Engineer: The target is the small ribosomal subunit protein uS2c from Bigelowiella natans: MNFELKNFNTIRINKNQTILIKTTNLENSSKEDTYQFILKMLKAGVHFGHKIKKWNPKMSPFIYQKLQGIHIIDIIQSYTYLKKACKLVYSKSLTDNYNTFLFVGTKKQSPIPNSIFYHASRCNSFYINNKWLSGMLTNWENTTRSINTLKYLKVYQKTNMFSKLSMKTHSIIDKKKNRLEKYFGGIQNMTSLPSTVILVGQHNEITASKECRKLGINNITILDTDCNPEFVDLFIPANDDSSSSLNLILGELQVAINIGRQKFCENLKTWKNSSSILKQI

The starting nanobody is: EVQLVESGGGLVQPGGSLRLSCAASGSIFSDYYMAWYRQAPGKGRELVAGIYSDDSTSYADSVKGRFTISRDNAKNTLYLQMNSLRPEDTAVYYCATEDYVWLTGYSDFDYWGQGTLVTVSS

Predicted structure:
Amino acid sequence: MNFELKNFNTIRINKNQTILIKTTNLENSSKEDTYQFILKMLKAGVHFGHKIKKWNPKMSPFIYQKLQGIHIIDIIQSYTYLKKACKLVYSKSLTDNYNTFLFVGTKKQSPIPNSIFYHASRCNSFYINNKWLSGMLTNWENTTRSINTLKYLKVYQKTNMFSKLSMKTHSIIDKKKNRLEKYFGGIQNMTSLPSTVILVGQHNEITASKECRKLGINNITILDTDCNPEFVDLFIPANDDSSSSLNLILGELQVAINIGRQKFCENLKTWKNSSSILKQI
Amino acid sequence: EVQLVESGGGLVQPGGSLRLSCAASGSIFSDYYMAWYRQAPGKGRELVAGIYSDDSTSYADSVKGRFTISRDNAKNTLYLQMNSLRPEDTAVYYCATEDYVWLTGYSDFDYWGQGTLVTVSS
Repeated sequence: MNFELKNFNTIRINKNQTILIKTTNLENSSKEDTYQFILKMLKAGVHFGHKIKKWNPKMSPFIYQKLQGIHIIDIIQSYTYLKKACKLVYSKSLTDNYNTFLFVGTKKQSPIPNSIFYHASRCNSFYINNKWLSGMLTNWENTTRSINTLKYLKVYQKTNMFSKLSMKTHSIIDKKKNRLEKYFGGIQNMTSLPSTVILVGQHNEITASKECRKLGINNITILDTDCNPEFVDLFIPANDDSSSSLNLILGELQVAINIGRQKFCENLKTWKNSSSILKQI
Repeated sequence: EVQLVESGGGLVQPGGSLRLSCAASGSIFSDYYMAWYRQAPGKGRELVAGIYSDDSTSYADSVKGRFTISRDNAKNTLYLQMNSLRPEDTAVYYCATEDYVWLTGYSDFDYWGQGTLVTVSS
């Protein structure tokens, strides 16, 4: 990270906590907006890591301090990496409506599955929020067959032929469809492998991470203090346990994706209508 | 402010090769999406190739396998290697980028170079 420590200001978060915020390396035209966003990140608890003893030493460069038995993540680095991630997903959305995003997070009894569903749905993206089945990406042919079976059963259940089946057959088909919906519902409209995977909860999603690596699919991962940054192409050092932290981070990615898609559509209209002459001015 | 300057265009025979360069100046060009566009006489501007900040690439179907986009981040220079050129590749080629303004969510400007002419004729 290229930040100079001597240009930091301090912000008091609570009675016994102070976080150094670097204000001179922020964008000049939006210094106040940047400062307010970092305060929003602090209020959301983005900087609260896990207990000290659970940490991965390779996360050391991203830890600001130890406080009350937990690691505090360097919020300036969280901001910088989130900014990079947002720029990347924006640019991928900007140039091709077919760049696909897959949001992955399945940790039970956490805010992750609900946050993944909420944000992926709001940017026309795909998601896996129940369980990652081994081979979902590396065995894409088999995954496609499961998706097609799900689509077929959804249509078949609405036919008169289905209504005439025995109660036993009804139950068997309904159970199969519900199982497929549970695992594949979030990707049923995904016609090819995703271009980018957004992953939350590295430990729960190690199989997904390995499949992305094997296939050369870049992933963006939210890394808490107990995670390994060496397995990830682009990461955001941040709290992955808090609903407010996750919703802030995934929300910014959602917005960047939507804006890029909107700009792509505007560019298509401009060039088809010959208004490209006006763009040059 | 970002300034883009293309070079490397010229006259070439069918089947020949050219390498286009786009020198970027200004402080904001690292980590951005960069692309080559072209505009043939009497036609609209079309995307030829793009390279993302993670170095992944995209190509128009008409140029796949013949053209290669690359960049040198140390020199802030974008390249387009054009092989097996055809007469239909004749166009003015433009280097372009979009600047995503973090927190506001909009790019206020498209940045384009002046263009470099590529003519493929026998």

How does it sit on the target?

Analyst: It has no reliable placement. All structures and effects of sequence changes here are inferred by computation, not measured. Numbering runs sequentially along each chain, without an antibody scheme.

Engineer: What happens with the binder swaps S53F in CDR2 and G105V in CDR3?

Analyst: Neither old residue has an assignable partner. Predicted affinity decreases, and the start remains the template, the design we build on. The placement is still uncertain, so contacts cannot explain the loss.

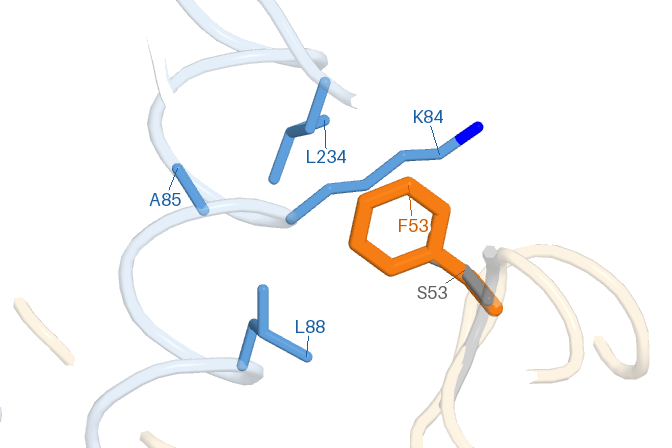
S53F near target K84, A85, L88 and L234, with the old side chain gray, the new one orange and target residues blue. These views use one predicted model apiece and draw its polar contacts as dashes; the text follows the consensus of the predictions, so the two can differ.

Engineer: What about D99Y, V101D and W102F in CDR3?

Analyst: These also begin without defined contacts. The variant is expected to be a weaker binder, with no trustworthy pose to suggest why. The template stays.

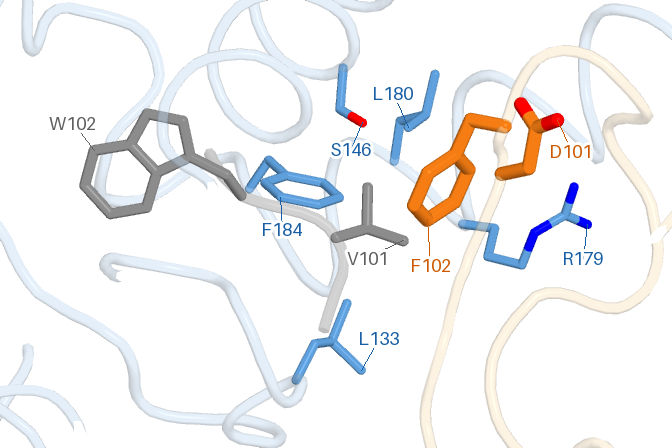
W102F and V101D with target L133, S146, R179, L180 and F184.

Engineer: And just D99Y and V101D?

Analyst: From the same unplaced start, the modelled interaction gets stronger, and this becomes the template. Binder Y99 packs against target N28 and hydrogen-bonds to it. Binder D101 touches target N28 and S29, with hydrogen bonds to S29, including its backbone. These polar contacts probably anchor the loop, though neither swap can be credited alone. The previous variant differs only by W102F, so tryptophan appears important there.

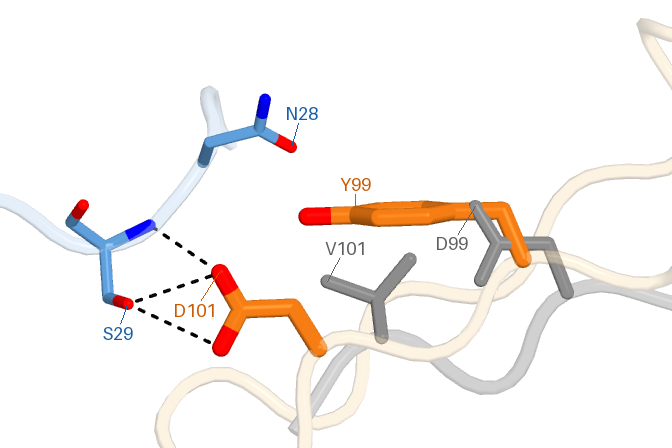
V101D and D99Y with target N28 and S29.

Engineer: How do T97R and Y106H in CDR3 fare?

Analyst: Binder T97 has no consistent partner, while Y106 grazes target L26 and N28. Predicted affinity is about the same, so neither is kept. In a different pose, R97 forms a salt bridge with target E266 and H106 makes no lasting contact. A new salt bridge need not bring a net gain.

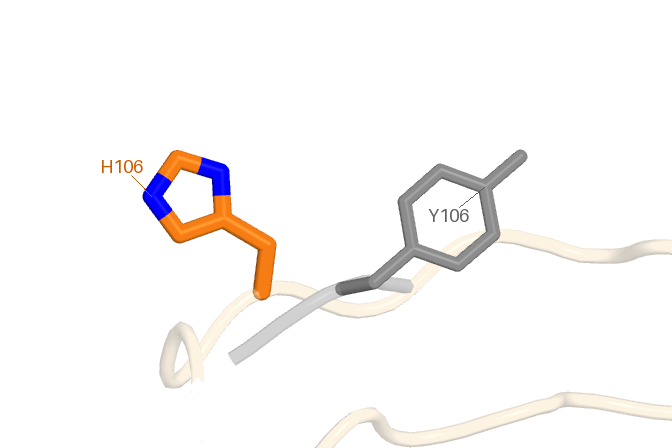
Y106H, with no target residue near enough to draw.

Engineer: Suppose we make Y99L and D101L.

Analyst: Those CDR3 residues hydrogen-bond to target N28 and S29. The pair is predicted to destabilize the complex greatly and is dropped. The binder loses its defined placement, plausibly because leucine side chains cannot hydrogen-bond to this polar loop.

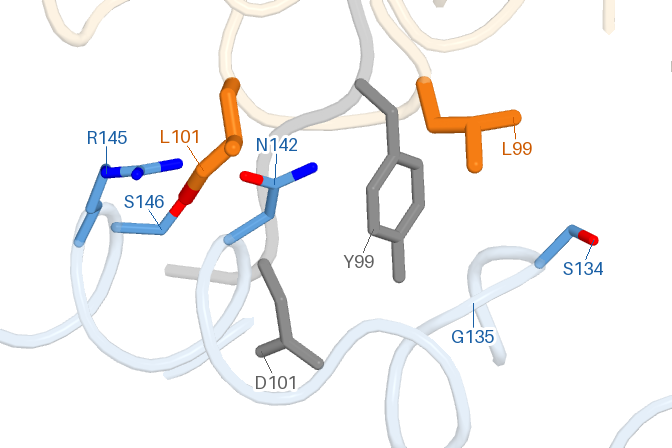
D101L and Y99L with target S134, G135, N142, R145 and S146.

Engineer: What does S58H in CDR2 do?

Analyst: The serine only brushes target T95. The swap is expected to enhance affinity slightly and joins the template. Histidine rests against T95, probably helped by its longer reach, and binder framework residue W112 gains contact with target W271.

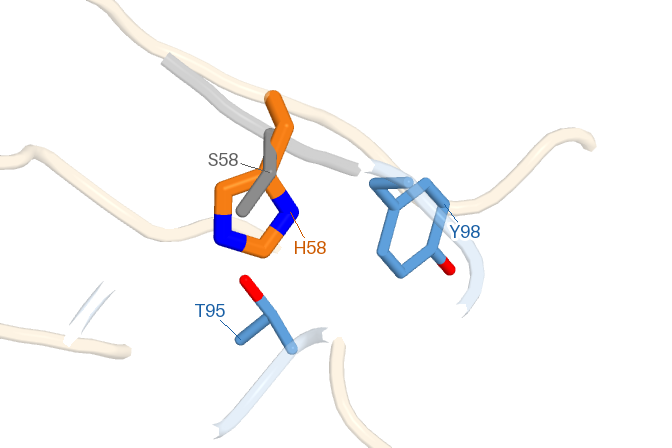
S58H with target T95 and Y98.

Engineer: And S53E together with E98D?

Analyst: Binder S53 skims target L88. E98, in CDR3, hydrogen-bonds to target Y90 and lies against Y90 and L94. The modelled interaction is essentially unchanged, and the template stands. In a shifted pose, E53 hydrogen-bonds to target S91, while D98 keeps the Y90 bond and adds a salt bridge to target K263. The binder also gains packing on target T18, I19 and L20. Losses may offset this, including packing on Y90 and a hydrogen bond from binder D101 to target S29.

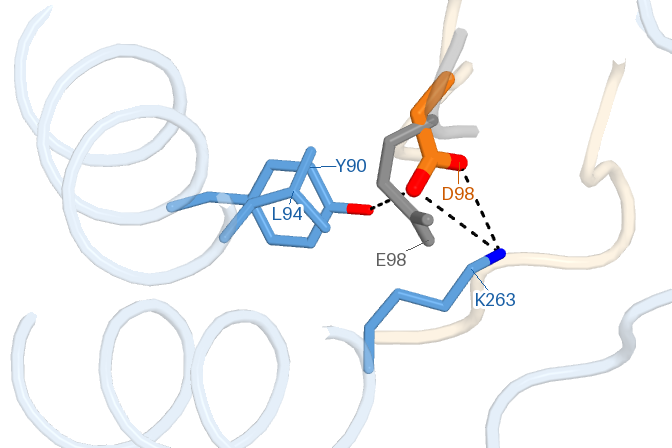
E98D with target Y90, L94 and K263.

Engineer: What about D54L in CDR2?

Analyst: The aspartate touches target L88, forms a salt bridge with K92 and hydrogen-bonds to N218. Predicted affinity decreases sharply, so D54 stays. No dependable pose remains. Leucine is similar in size, which suggests that the carboxylate's charge and hydrogen bonding are what matter.

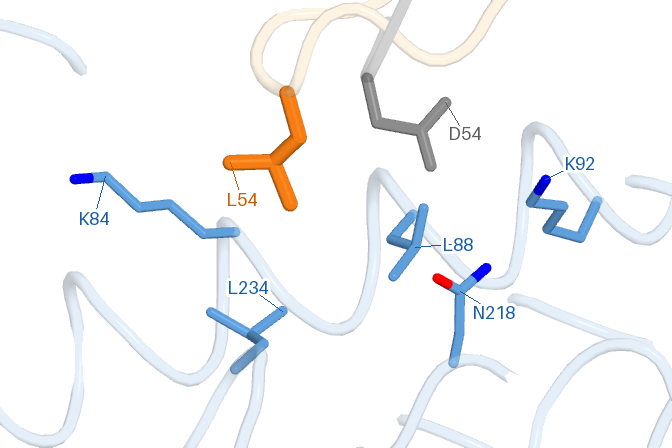
D54L with target K84, L88, K92, N218 and L234.

Engineer: How about S53N, Y106H and D108Y together?

Analyst: In the template, S53 lightly touches target L88, Y106 has no regular partner, and CDR3's D108 just reaches target K263. This variant is expected to be a far weaker binder and is set aside. It cannot be placed reliably, and those faint contacts neither explain the drop nor single out a swap.

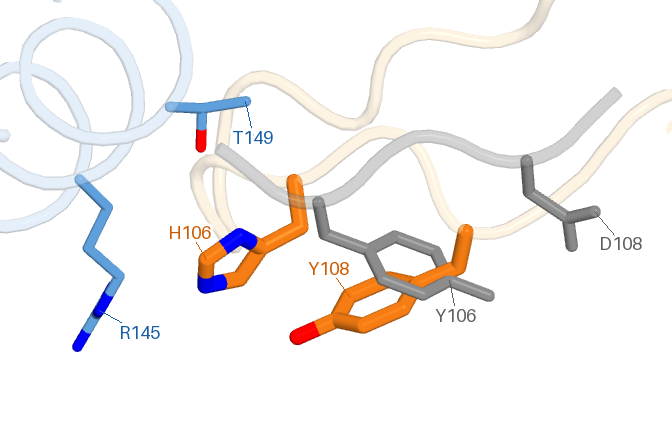
Y106H and D108Y with target R145 and T149.

Engineer: And S53E alone?

Analyst: Again the serine starts with marginal contact to target L88. Predicted affinity increases slightly, making this the template. E53 hydrogen-bonds to target S91, and the pose shifts so that binder E98 packs against target K263 and forms a salt bridge with it. Both may contribute. The comparison also suggests that E98D cancels this small benefit when the swaps are paired.

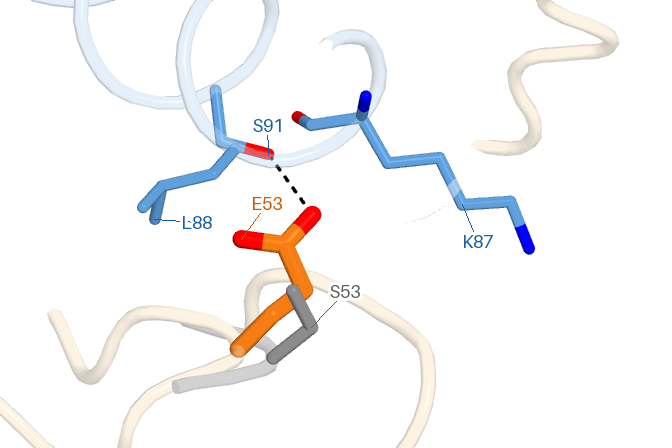
S53E with target K87, L88 and S91.

Engineer: What follows from E53N with F109T?

Analyst: Binder E53 has that bond to target S91, while F109 in CDR3 has no persistent contact. Expected affinity hardly moves, so the template is retained. With a shift in pose, N53 hydrogen-bonds to the backbone of target K84 and touches L88, and T109 meets target L94 and K263. Binder Y33, Y37 and H58 lose packing contacts, so the gains and losses may balance.

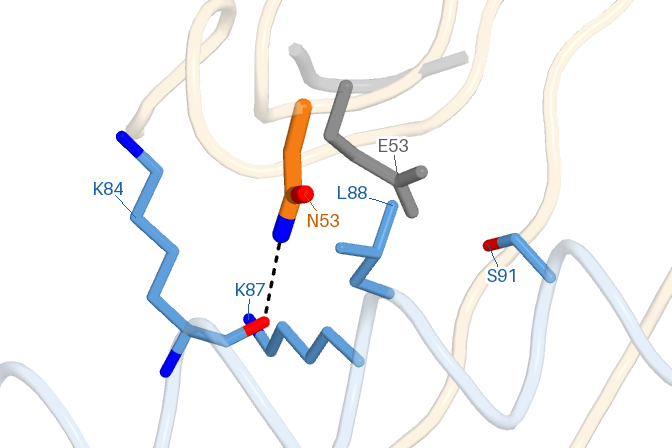
E53N with target K84, K87, L88 and S91.

Engineer: What does S30D in CDR1 do?

Analyst: The serine has no stable contact with the target. The modelled interaction gets much weaker, and the swap is discarded. The placement becomes uncertain, and contacts do not explain why. The added charge might disturb the loop, but that is conjecture.

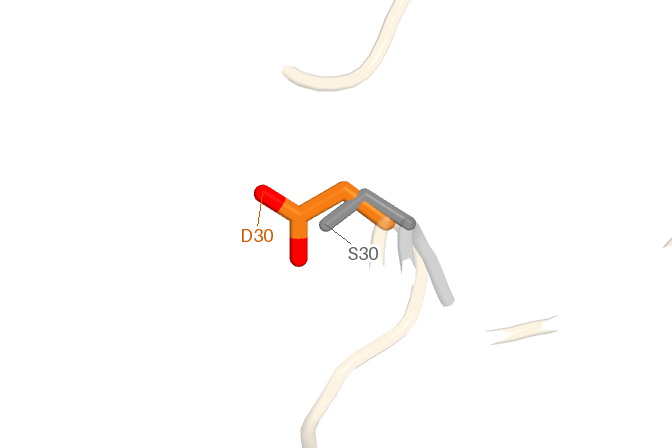
S30D, with no target residue within drawing distance.

Engineer: And Y106S in CDR3?

Analyst: The tyrosine has no steady partner. The swap is predicted to leave the complex about as stable and is not carried forward. Serine finds no partner either. As the pose shifts, binder D54 gains a hydrogen bond to target N218 and binder D101 loses one to target S29, among other exchanges. The ring seems dispensable here.

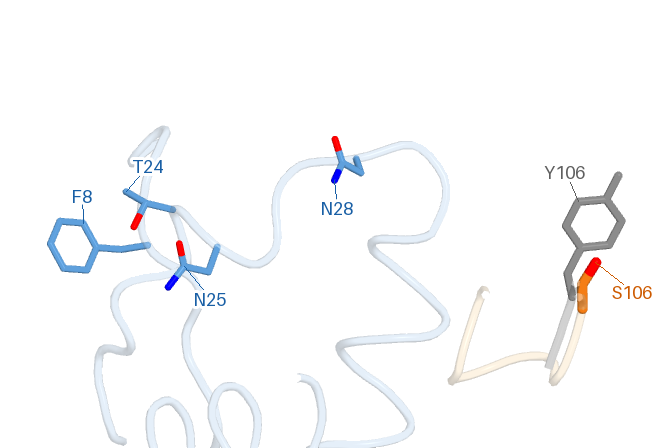
Y106S with target F8, T24, N25 and N28.

Engineer: What about D108Y by itself?

Analyst: The aspartate only grazes target K263. Predicted affinity stays roughly level, and the template is unchanged. Tyrosine lies along target N25 through N28 and hydrogen-bonds to the backbone of E27. However, the pose shifts, and binder Y33, E98 and Y100 lose packing on target L94, K263 and K87, respectively. The binder apparently trades one set of contacts for another.

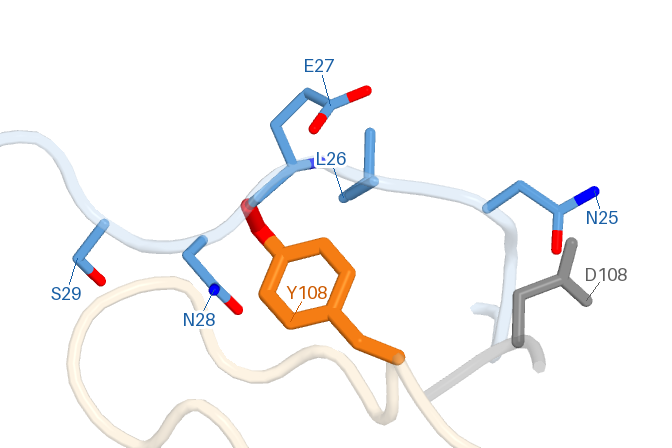
D108Y with target N25, L26, E27, N28 and S29.

Engineer: Which design comes out best overall?

Analyst: The one carrying S53E, S58H, D99Y and V101D: EVQLVESGGGLVQPGGSLRLSCAASGSIFSDYYMAWYRQAPGKGRELVAGIYEDDSTHYADSVKGRFTISRDNAKNTLYLQMNSLRPEDTAVYYCATEYYDWLTGYSDFDYWGQGTLVTVSS

It is expected to be a much stronger binder than the start, although confidence in its modelled interface is only moderate.

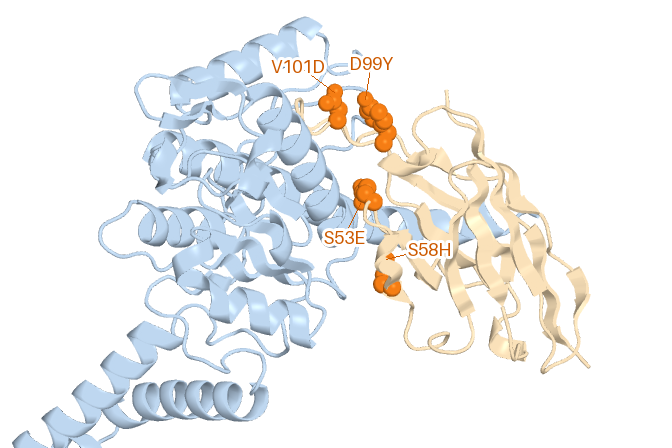
The whole final complex, with the target pale blue, the binder pale orange and side chains changed from the start as orange spheres.

Engineer: What does this target want from a binder?

Analyst: The predictions favor a CDR3 that combines polar anchors with bulky hydrophobic side chains. Binder Y99 and D101 meet the target loop at N28 and S29. Binder W102 lies against target F37, Y79, L82, K83 and C86, with L103 also reaching F37, while binder Y100 covers target K87, Y90, A256 and I259. The acidic binder residues E98 and D110 pair with target K263.

In CDR2, they favor aspartate at 54, though it retains only its packing on target L88 in the final model, and more mildly glutamate at 53 and histidine at 58. Binder Y33 and Y52 cover the target around S91 and T95, and framework Y37, R45 and W112 meet target W271, but no swap tests those roles.

The predictions argue against leucine at binder position 54, paired leucines at 99 and 101, phenylalanine at 102 and aspartate at 30. They also disfavor S53F with G105V, and S53N with Y106H and D108Y. Extra contacts seem to offer little when they displace existing ones.